# Mutating a minibinder against a bacterial acylphosphatase

An arginine stood out on a helix of the target, a bacterial acylphosphatase, just beyond a glycine-rich loop. A 92-residue minibinder faced this site with a sheet of β-strands. All structures and outcomes described here were model predictions, and experiments might show different effects on binding.

Target sequence: MSAERLRRVHGVVHGFVQGVGFRAYARRQAATCGVSGWVRNRADGAVEFCAEGSVTAVEEYLTAMRRGPGYSEVEQVAVLKDEFIELPSGNGFEIRF

Starting binder: MKKIIKKGNKELIIEYKIDEEEKILWAEVEYKEPGKEPKYLSIDLNGDEVSAAIFAGDKYLYYRSKNKEKPYEEALDFFIEKFIKLLEKLDQ

The two are predicted to dock like this:
Amino acid sequence: MSAERLRRVHGVVHGFVQGVGFRAYARRQAATCGVSGWVRNRADGAVEFCAEGSVTAVEEYLTAMRRGPGYSEVEQVAVLKDEFIELPSGNGFEIRF
Amino acid sequence: MKKIIKKGNKELIIEYKIDEEEKILWAEVEYKEPGKEPKYLSIDLNGDEVSAAIFAGDKYLYYRSKNKEKPYEEALDFFIEKFIKLLEKLDQ
Repeated sequence: MSAERLRRVHGVVHGFVQGVGFRAYARRQAATCGVSGWVRNRADGAVEFCAEGSVTAVEEYLTAMRRGPGYSEVEQVAVLKDEFIELPSGNGFEIRF
Repeated sequence: MKKIIKKGNKELIIEYKIDEEEKILWAEVEYKEPGKEPKYLSIDLNGDEVSAAIFAGDKYLYYRSKNKEKPYEEALDFFIEKFIKLLEKLDQ
């Protein structure tokens, strides 16, 4: 496919997901999958993220978020927004505090 | 908050948030050396327990310790120092 649509997902990861290196895992997975966006801890114990890239790259990233790093237990990835986009909103992947 | 610590040709980039009232200690540390892949340390407070996860190449190490009445800034410094010592051993 010479022109794959761009996709952006805003999601929240629930479970035993803080204190296990989830943010660093998410950044490494973003590099592997070829997505840009961000990840942050929430005060309620969840991990929130935004990921954008090709449809395929975002789907691979969502699979990685459902898996989590080895000491995590992901109970749910709640998708708050899932949309096609025309232009990327930025580049790179950051951890937000 | 962001700190950069340089030691010879090595560099630590530390980004963190500390809020004692909200019981927040969140830190991400990147350890960089020329010619090597970066190594990472994630530090989170959960209750009285500080958790650390280390990513070094294909290795994932997980560590927990109680924060026995230390202010969170001292706890952060303590875990960063342990991380540096671990990495120095790996280089020998």

That arginine, target Arg23, began in salt bridges with binder Glu28 and Asp44. Every mutation was made in the binder, and each mutant was built from and compared with the incumbent, the best design so far.

## p.Tyr40Phe + p.Ile43Arg

Binder Tyr40 rested against target Arg27, while Ile43, also on strand 4, grazed target Arg23. The mutant came out far behind in the prediction and could not be placed reliably. A new arginine near target Arg23 may have been repelled, although the loss of the tyrosine hydroxyl was not tested separately.

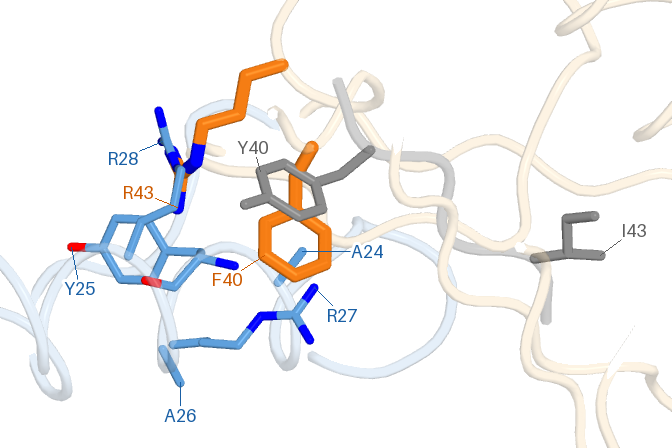
p.Tyr40Phe + p.Ile43Arg are overlaid on the earlier pose, with old side chains gray, new ones orange and target residues, including Arg27 and Arg28, blue. Here and below, any dashes link polar atoms that lie close in one sampled model; the text goes by what most predictions agree on, which may be fewer bonds.

## p.Glu28Lys + p.Tyr40Val + p.Ser51Val

On strand 3, binder Glu28 paired with target Arg23 and touched Ile95 and Phe97; Tyr40 met target Arg27, and Ser51 met target Gly19. This combination underperformed badly in silico, giving no dependable pose. Charge reversal beside the arginine was a plausible cause, entangled with both valines.

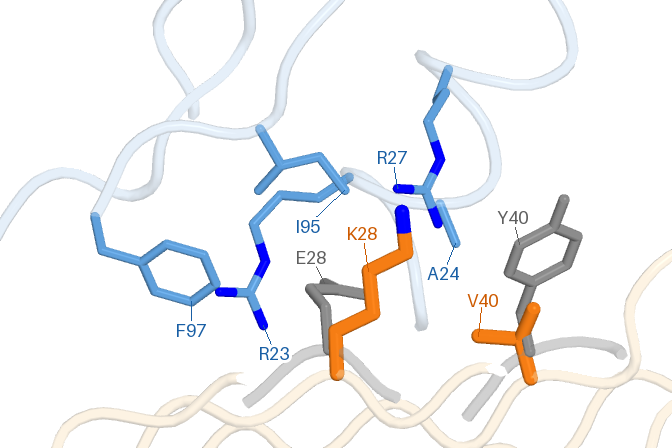
p.Glu28Lys + p.Tyr40Val are overlaid on the earlier pose near target Arg23, Arg27 and Phe97.

## p.Glu28Gln + p.Ser42Gln

Glutamine replaced both binder Glu28, the partner of target Arg23, and Ser42, which skimmed target Gly21 and Ala24. The prediction put this mutant behind. Its placement was uncertain, so the missing charge and the added bulk both remained possible explanations.

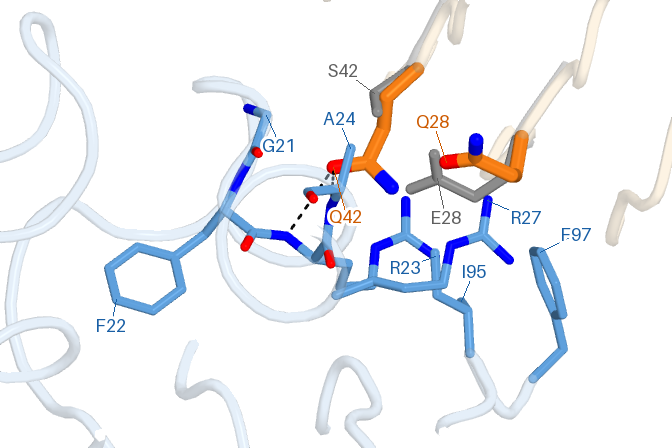
p.Glu28Gln + p.Ser42Gln appear with target Gly21, Arg23, Ala24 and Phe97.

## p.Glu28Lys + p.Tyr60Arg + p.Tyr62Glu

On strand 6, binder Tyr60 hydrogen-bonded to the backbone of target Val20 and covered the Pro69–Gly70–Tyr71 loop. Tyr62 lay against target Val20 and Tyr71, and Glu28 bridged to target Arg23. Replacing them left the mutant far behind in silico, without a credible pose. Charged side chains probably suited the largely nonpolar loops poorly, on top of the reversal at position 28.

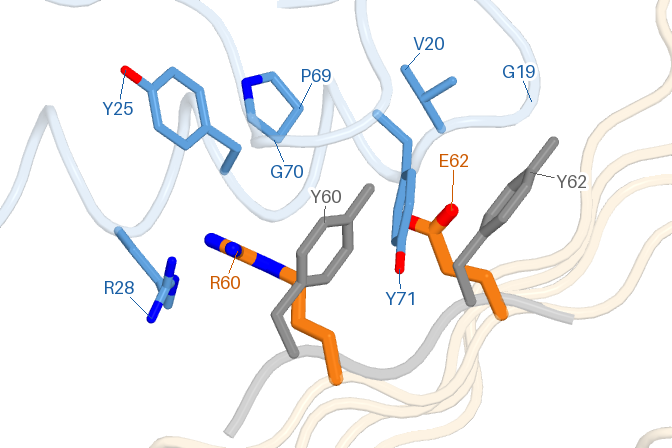
p.Tyr60Arg + p.Tyr62Glu are overlaid on the earlier pose beside target Val20, Pro69 and Tyr71.

## p.Ser51Thr

Binder Ser51, on strand 5, sat against target Gly19. With threonine there, the mutant underperformed in silico. Thr51 made a hydrogen bond to that glycine's backbone in place of the packing contact, an exchange that did not obviously explain the decline.

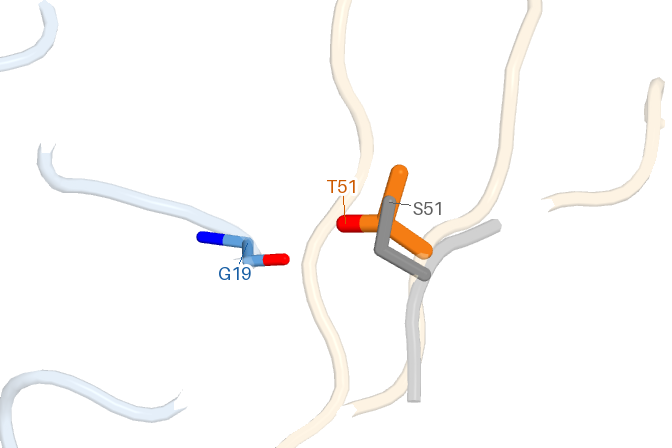
p.Ser51Thr is shown beside target Gly19.

## p.Trp26Leu + p.Tyr60Arg

Binder Trp26, on strand 3, leaned on target Asn41, Arg42 and Phe97, while Tyr60 spanned target Val20 and the Pro69 loop. The pair came out far behind in the prediction. No trustworthy complex emerged, perhaps because aromatic contacts were removed at both ends of the interface.

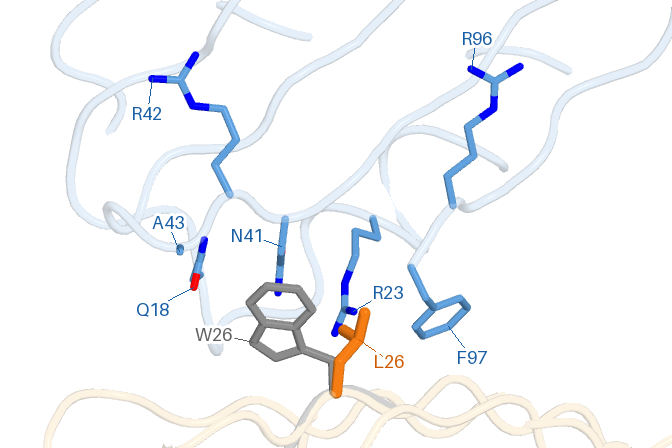
p.Trp26Leu is overlaid on the earlier pose near target Asn41, Arg42 and Phe97.

## p.Trp26Glu

Here binder Trp26 changed alone, giving up its ring contacts with target Asn41, Arg42 and Phe97. The mutant outperformed the starting design in silico and became the incumbent. Glu26 still touched target Asn41 and Phe97, and added a salt bridge to Arg23 and a hydrogen bond to Asn41. A carboxylate apparently matched this polar, positively charged spot better than a bulky indole.

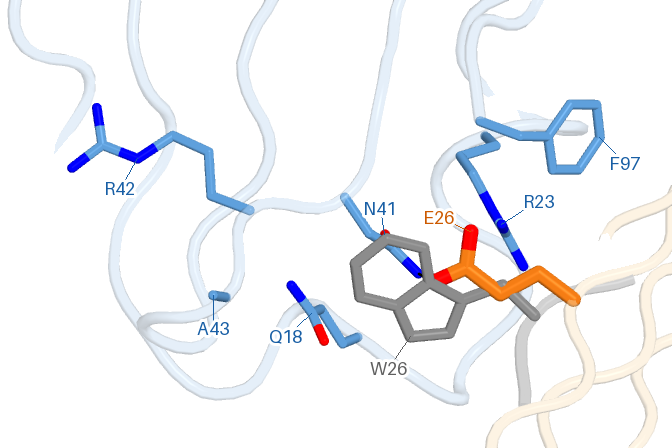
p.Trp26Glu appears among target Arg23, Asn41, Arg42 and Phe97.

## p.Glu28Leu + p.Asp44Glu + p.Tyr60Trp

Binder Glu28 and Asp44 both paired with target Arg23, the latter also contacting target Gly19 and Asn41; Tyr60 bonded to the target's Val20 backbone. The prediction placed this mutant far behind, with no reliable pose. Removing one acid, lengthening another and enlarging the ring could each have disturbed the fit.

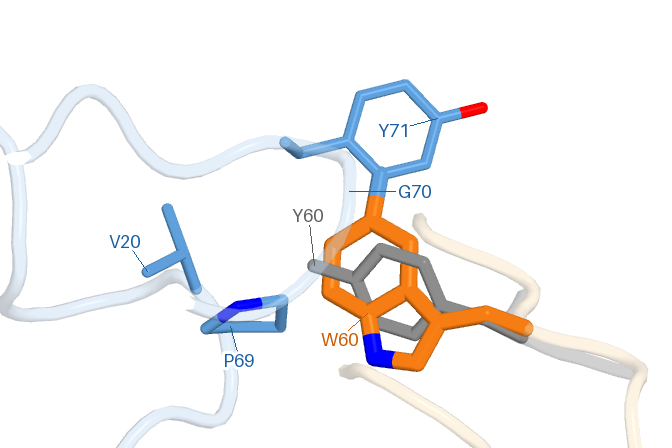
p.Tyr60Trp is shown with target Val20, Pro69, Gly70 and Tyr71.

## p.Phe55Lys + p.Ala56Ser

On strand 5, binder Phe55 nestled among target Gly21, Ala24, Tyr25, Arg28 and Pro69, whereas Ala56 had no lasting contact. The mutant underperformed in silico. Lys55 reached only target Arg28, bringing like charges together. Binder Ala53 gained contact with target Val20, seemingly too little to offset the missing ring in this setting.

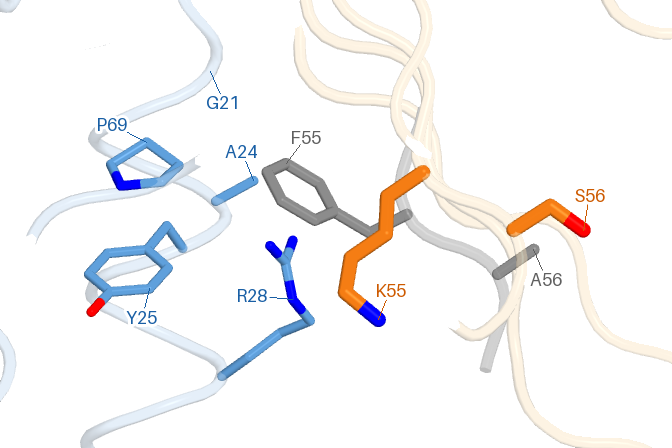
p.Phe55Lys + p.Ala56Ser appear near target Ala24, Tyr25 and Arg28.

## p.Asp44Asn

Binder Asp44, on strand 4, touched target Gly19, formed a salt bridge with Arg23 and hydrogen-bonded to Asn41. Its amide counterpart came out behind in the prediction. Asn44 stayed against target Gly19 but offered Arg23 only a hydrogen bond. Binder Glu26 also lost hold of target Asn41, and Ser51 its packing against target Gly19. Because the shape hardly changed, the charge probably mattered.

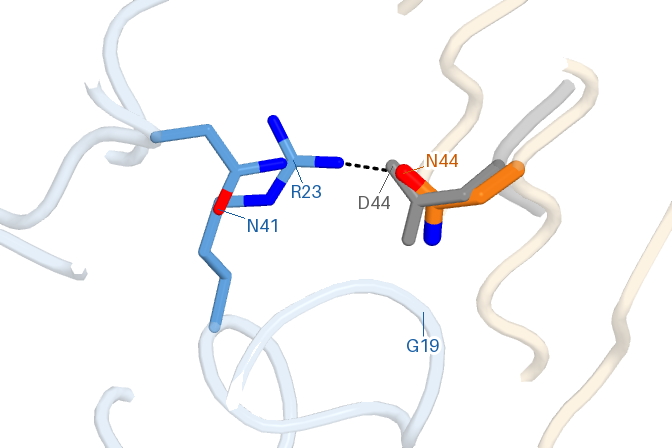
p.Asp44Asn is shown with target Gly19, Arg23 and Asn41.

## p.Phe55Gln

Glutamine replaced the binder's Phe55 ring, which covered the target from Gly21 to Arg28 and reached Pro69. In silico, the mutant underperformed. Gln55 merely hydrogen-bonded to target Arg28, while binder Glu26 and Tyr60 parted from target Asn41 and Pro69, respectively. The polar link apparently did not repay those losses.

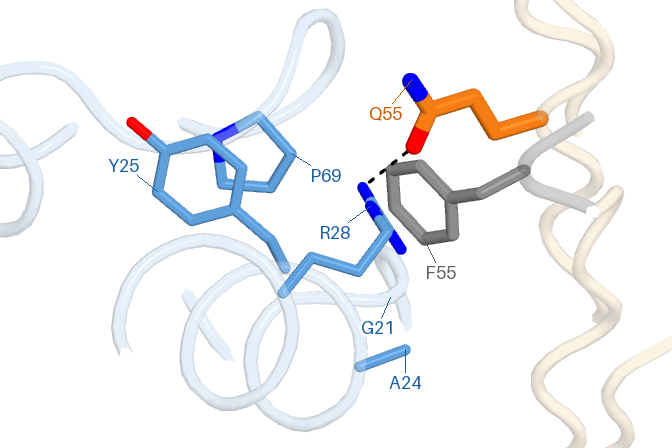
p.Phe55Gln appears beside target Tyr25, Arg28 and Pro69.

## p.Glu15Lys + p.Glu28Met + p.Tyr62Trp

Binder Glu15, on strand 2, paired with target Arg27, and Glu28 with target Arg23; Tyr62 touched target Val20 and Tyr71. This mutant fell far behind in the prediction. Lys15 and Trp62 bonded to the backbones of target Ile95 and Gly19, respectively, and Met28 lay against target Arg23, Ala24 and Ile95. The vanished salt bridges, along with binder Glu26's lost grip on target Asn41, likely outweighed these new contacts.

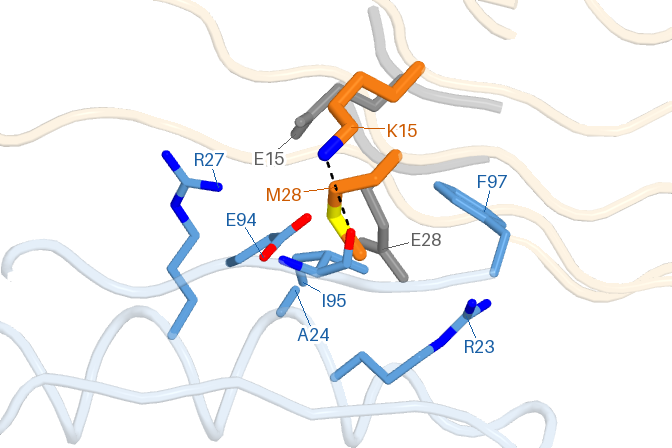
p.Glu15Lys + p.Glu28Met are shown with target Arg23, Arg27, Ile95 and Phe97.

## p.Glu15Phe + p.Glu26Gln + p.Gly57Gln

Binder Glu15 and Glu26 bridged to target Arg27 and Arg23, and the backbone of loop residue Gly57 bonded to target Arg28. The mutant came out behind in the prediction. Phe15 settled against target Arg27, Ile95 and Phe97, but Gln26 kept only target Phe97, and Gln57 held no stable contact. Extra packing seemed a poor substitute for polar links to the arginines.

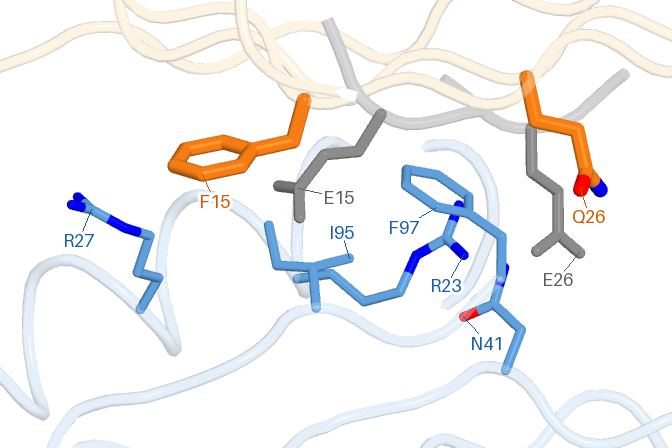
p.Glu15Phe + p.Glu26Gln appear with target Arg23, Arg27, Asn41 and Phe97.

## p.Ile24Leu + p.Tyr40Glu

Binder Ile24 made no persistent contact, and Tyr40 now leaned on target Arg28. This mutant came out ahead in the prediction, and both mutations were carried forward. Glu40 kept the contact and added a salt bridge to that arginine, while binder Glu30 reached target Arg27. Charge complementarity was the likely benefit, though Leu24, still off the interface, could have contributed.

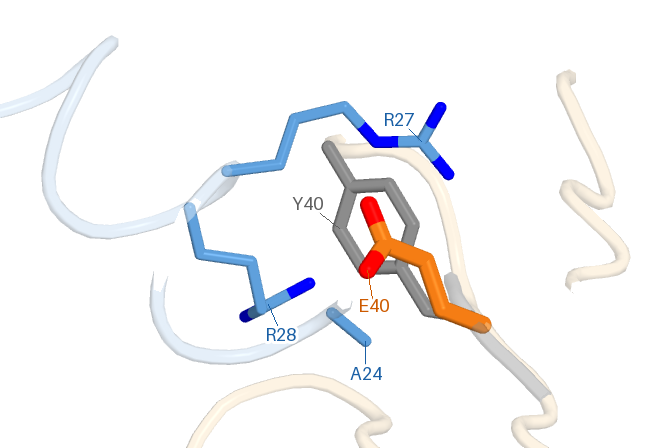
p.Tyr40Glu is shown near target Ala24, Arg27 and Arg28.

## p.Phe55Lys + p.Tyr62Phe

Binder Phe55 occupied the patch around target Ala24 and Tyr25, and Tyr62 touched target Val20 and Tyr71. The mutant came out about level in the prediction, so the incumbent stayed. Lys55 again sat by the positive charge of target Arg28, Phe62 kept only target Tyr71, and binder Ala53 gained target Val20. The contacts did not explain the tie, which suggested that the ring at 55 was dispensable in some backgrounds.

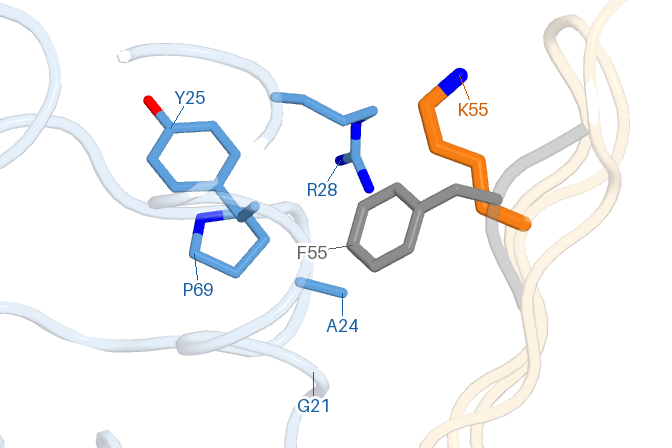
p.Phe55Lys appears with target Ala24, Tyr25, Arg28 and Pro69.

## p.Asn46Lys + p.Ser51Thr + p.Ser65Glu

Binder Ser51 by now both touched target Gly19 and bonded to its backbone; Asn46 and Ser65 had no regular partners. The mutant outperformed the incumbent in silico and replaced it. Thr51 preserved the serine's interactions, Lys46 brushed target Gln18, and Glu65 remained unengaged. Some contacts disappeared, including binder Glu40's bridge to target Arg28, so the interface offered no clear reason for the gain. Since p.Ser51Thr alone had fallen behind earlier, its companions or the changed background presumably mattered.

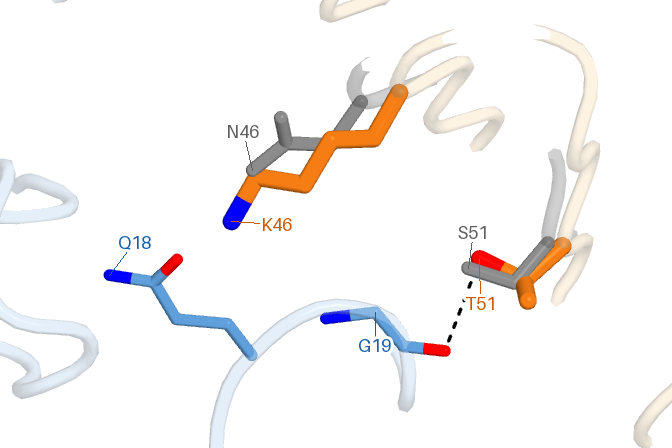
p.Asn46Lys + p.Ser51Thr are shown beside target Gln18 and Gly19.

## p.Tyr16Asn + p.Glu26Asp + p.Ala27Glu

Binder Glu26 engaged target Arg23, Asn41 and Phe97, while Tyr16 and Ala27 only grazed that phenylalanine. The combination underperformed in silico. Asp26 kept the salt bridge but missed target Asn41, perhaps for lack of reach. Binder Glu30 and Glu37 gained bridges to target Arg27 and Arg28 as binder Glu15 lost its own. The other two mutations may also have strained the sheet.

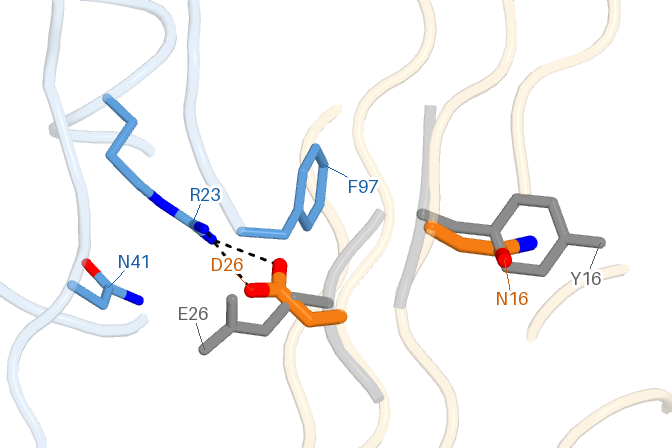
p.Tyr16Asn + p.Glu26Asp appear with target Arg23, Asn41 and Phe97.

## p.Glu26Val + p.Asp44Glu + p.Tyr62Arg

Binder Glu26 and Asp44 shared target Arg23, and Tyr62 lay on target Val20 and Tyr71. The prediction left this mutant far behind, its position on the target unresolved. Disturbing the acids while putting a charge against the nonpolar patch probably did the damage, in unknown proportions.

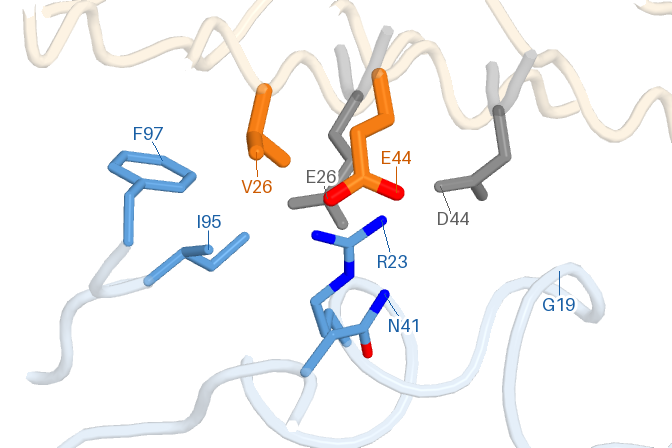
p.Glu26Val + p.Asp44Glu are shown near target Gly19, Arg23 and Asn41.

## p.Phe55Leu + p.Tyr62His

Binder Phe55 covered the target helix around Ala24 and reached Pro69, while Tyr62 met target Val20 and Tyr71. The mutant underperformed by a wide margin in silico. The pose shifted, neither new side chain held a contact, and binder Glu26 lost its bond to target Asn41. Shrinking both residues together may have unseated this side of the sheet.

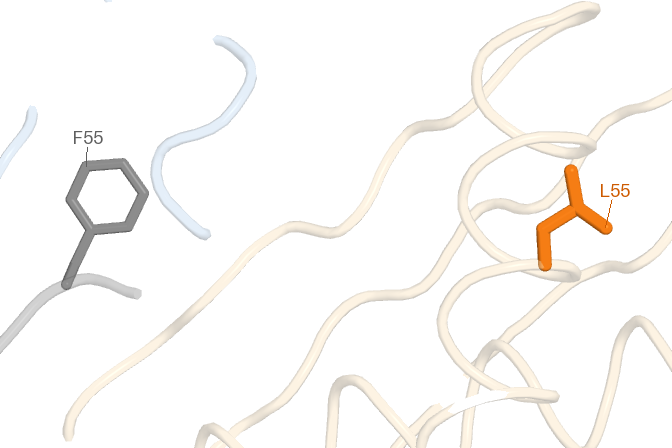
p.Phe55Leu is shown with the earlier binder laid onto the mutant's pose and no target residues drawn.

## The final design

The best design overall carried p.Ile24Leu + p.Trp26Glu + p.Tyr40Glu + p.Asn46Lys + p.Ser51Thr + p.Ser65Glu. It came out far ahead of the start in the prediction, with a confidently modelled interface.

Final binder: MKKIIKKGNKELIIEYKIDEEEKLLEAEVEYKEPGKEPKELSIDLKGDEVTAAIFAGDKYLYYREKNKEKPYEEALDFFIEKFIKLLEKLDQ

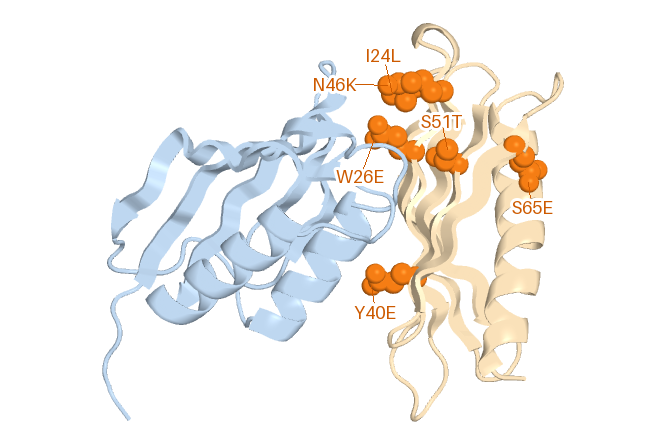
The whole final complex is shown with the target pale blue, the binder pale orange and side chains that differ from the start as orange spheres.

## What the predictions favored

The predictions favored acids facing the target's arginines. Binder Glu26, Glu28 and Asp44 surrounded target Arg23, with single mutations supporting glutamate over tryptophan at 26 and aspartate over asparagine at 44. Every mutant lacking Glu28 fell behind, though always with other changes. In the final model, binder Glu15 and Glu40 paired with target Arg27, and the binder's Gly57 backbone bonded to target Arg28. Long charged side chains also supplied packing, as binder Glu15, Lys17, Glu26 and Glu28 all lay against target Phe97.

Beside this charged region, the favored surface was aromatic: binder Phe55 on the target helix, Tyr60 between the target's Val20 backbone and Pro69 loop, and Tyr62 on target Val20 and Tyr71. The tyrosines were changed only in combinations, and p.Phe55Lys + p.Tyr62Phe was tolerated. A small hydroxyl residue at binder position 51 suited target Gly19, with no consistent preference between serine and threonine.

The predictions argued against neutralizing or reversing the acids around target Arg23, trading their salt bridges for extra packing, or placing charged side chains at binder positions 60 and 62.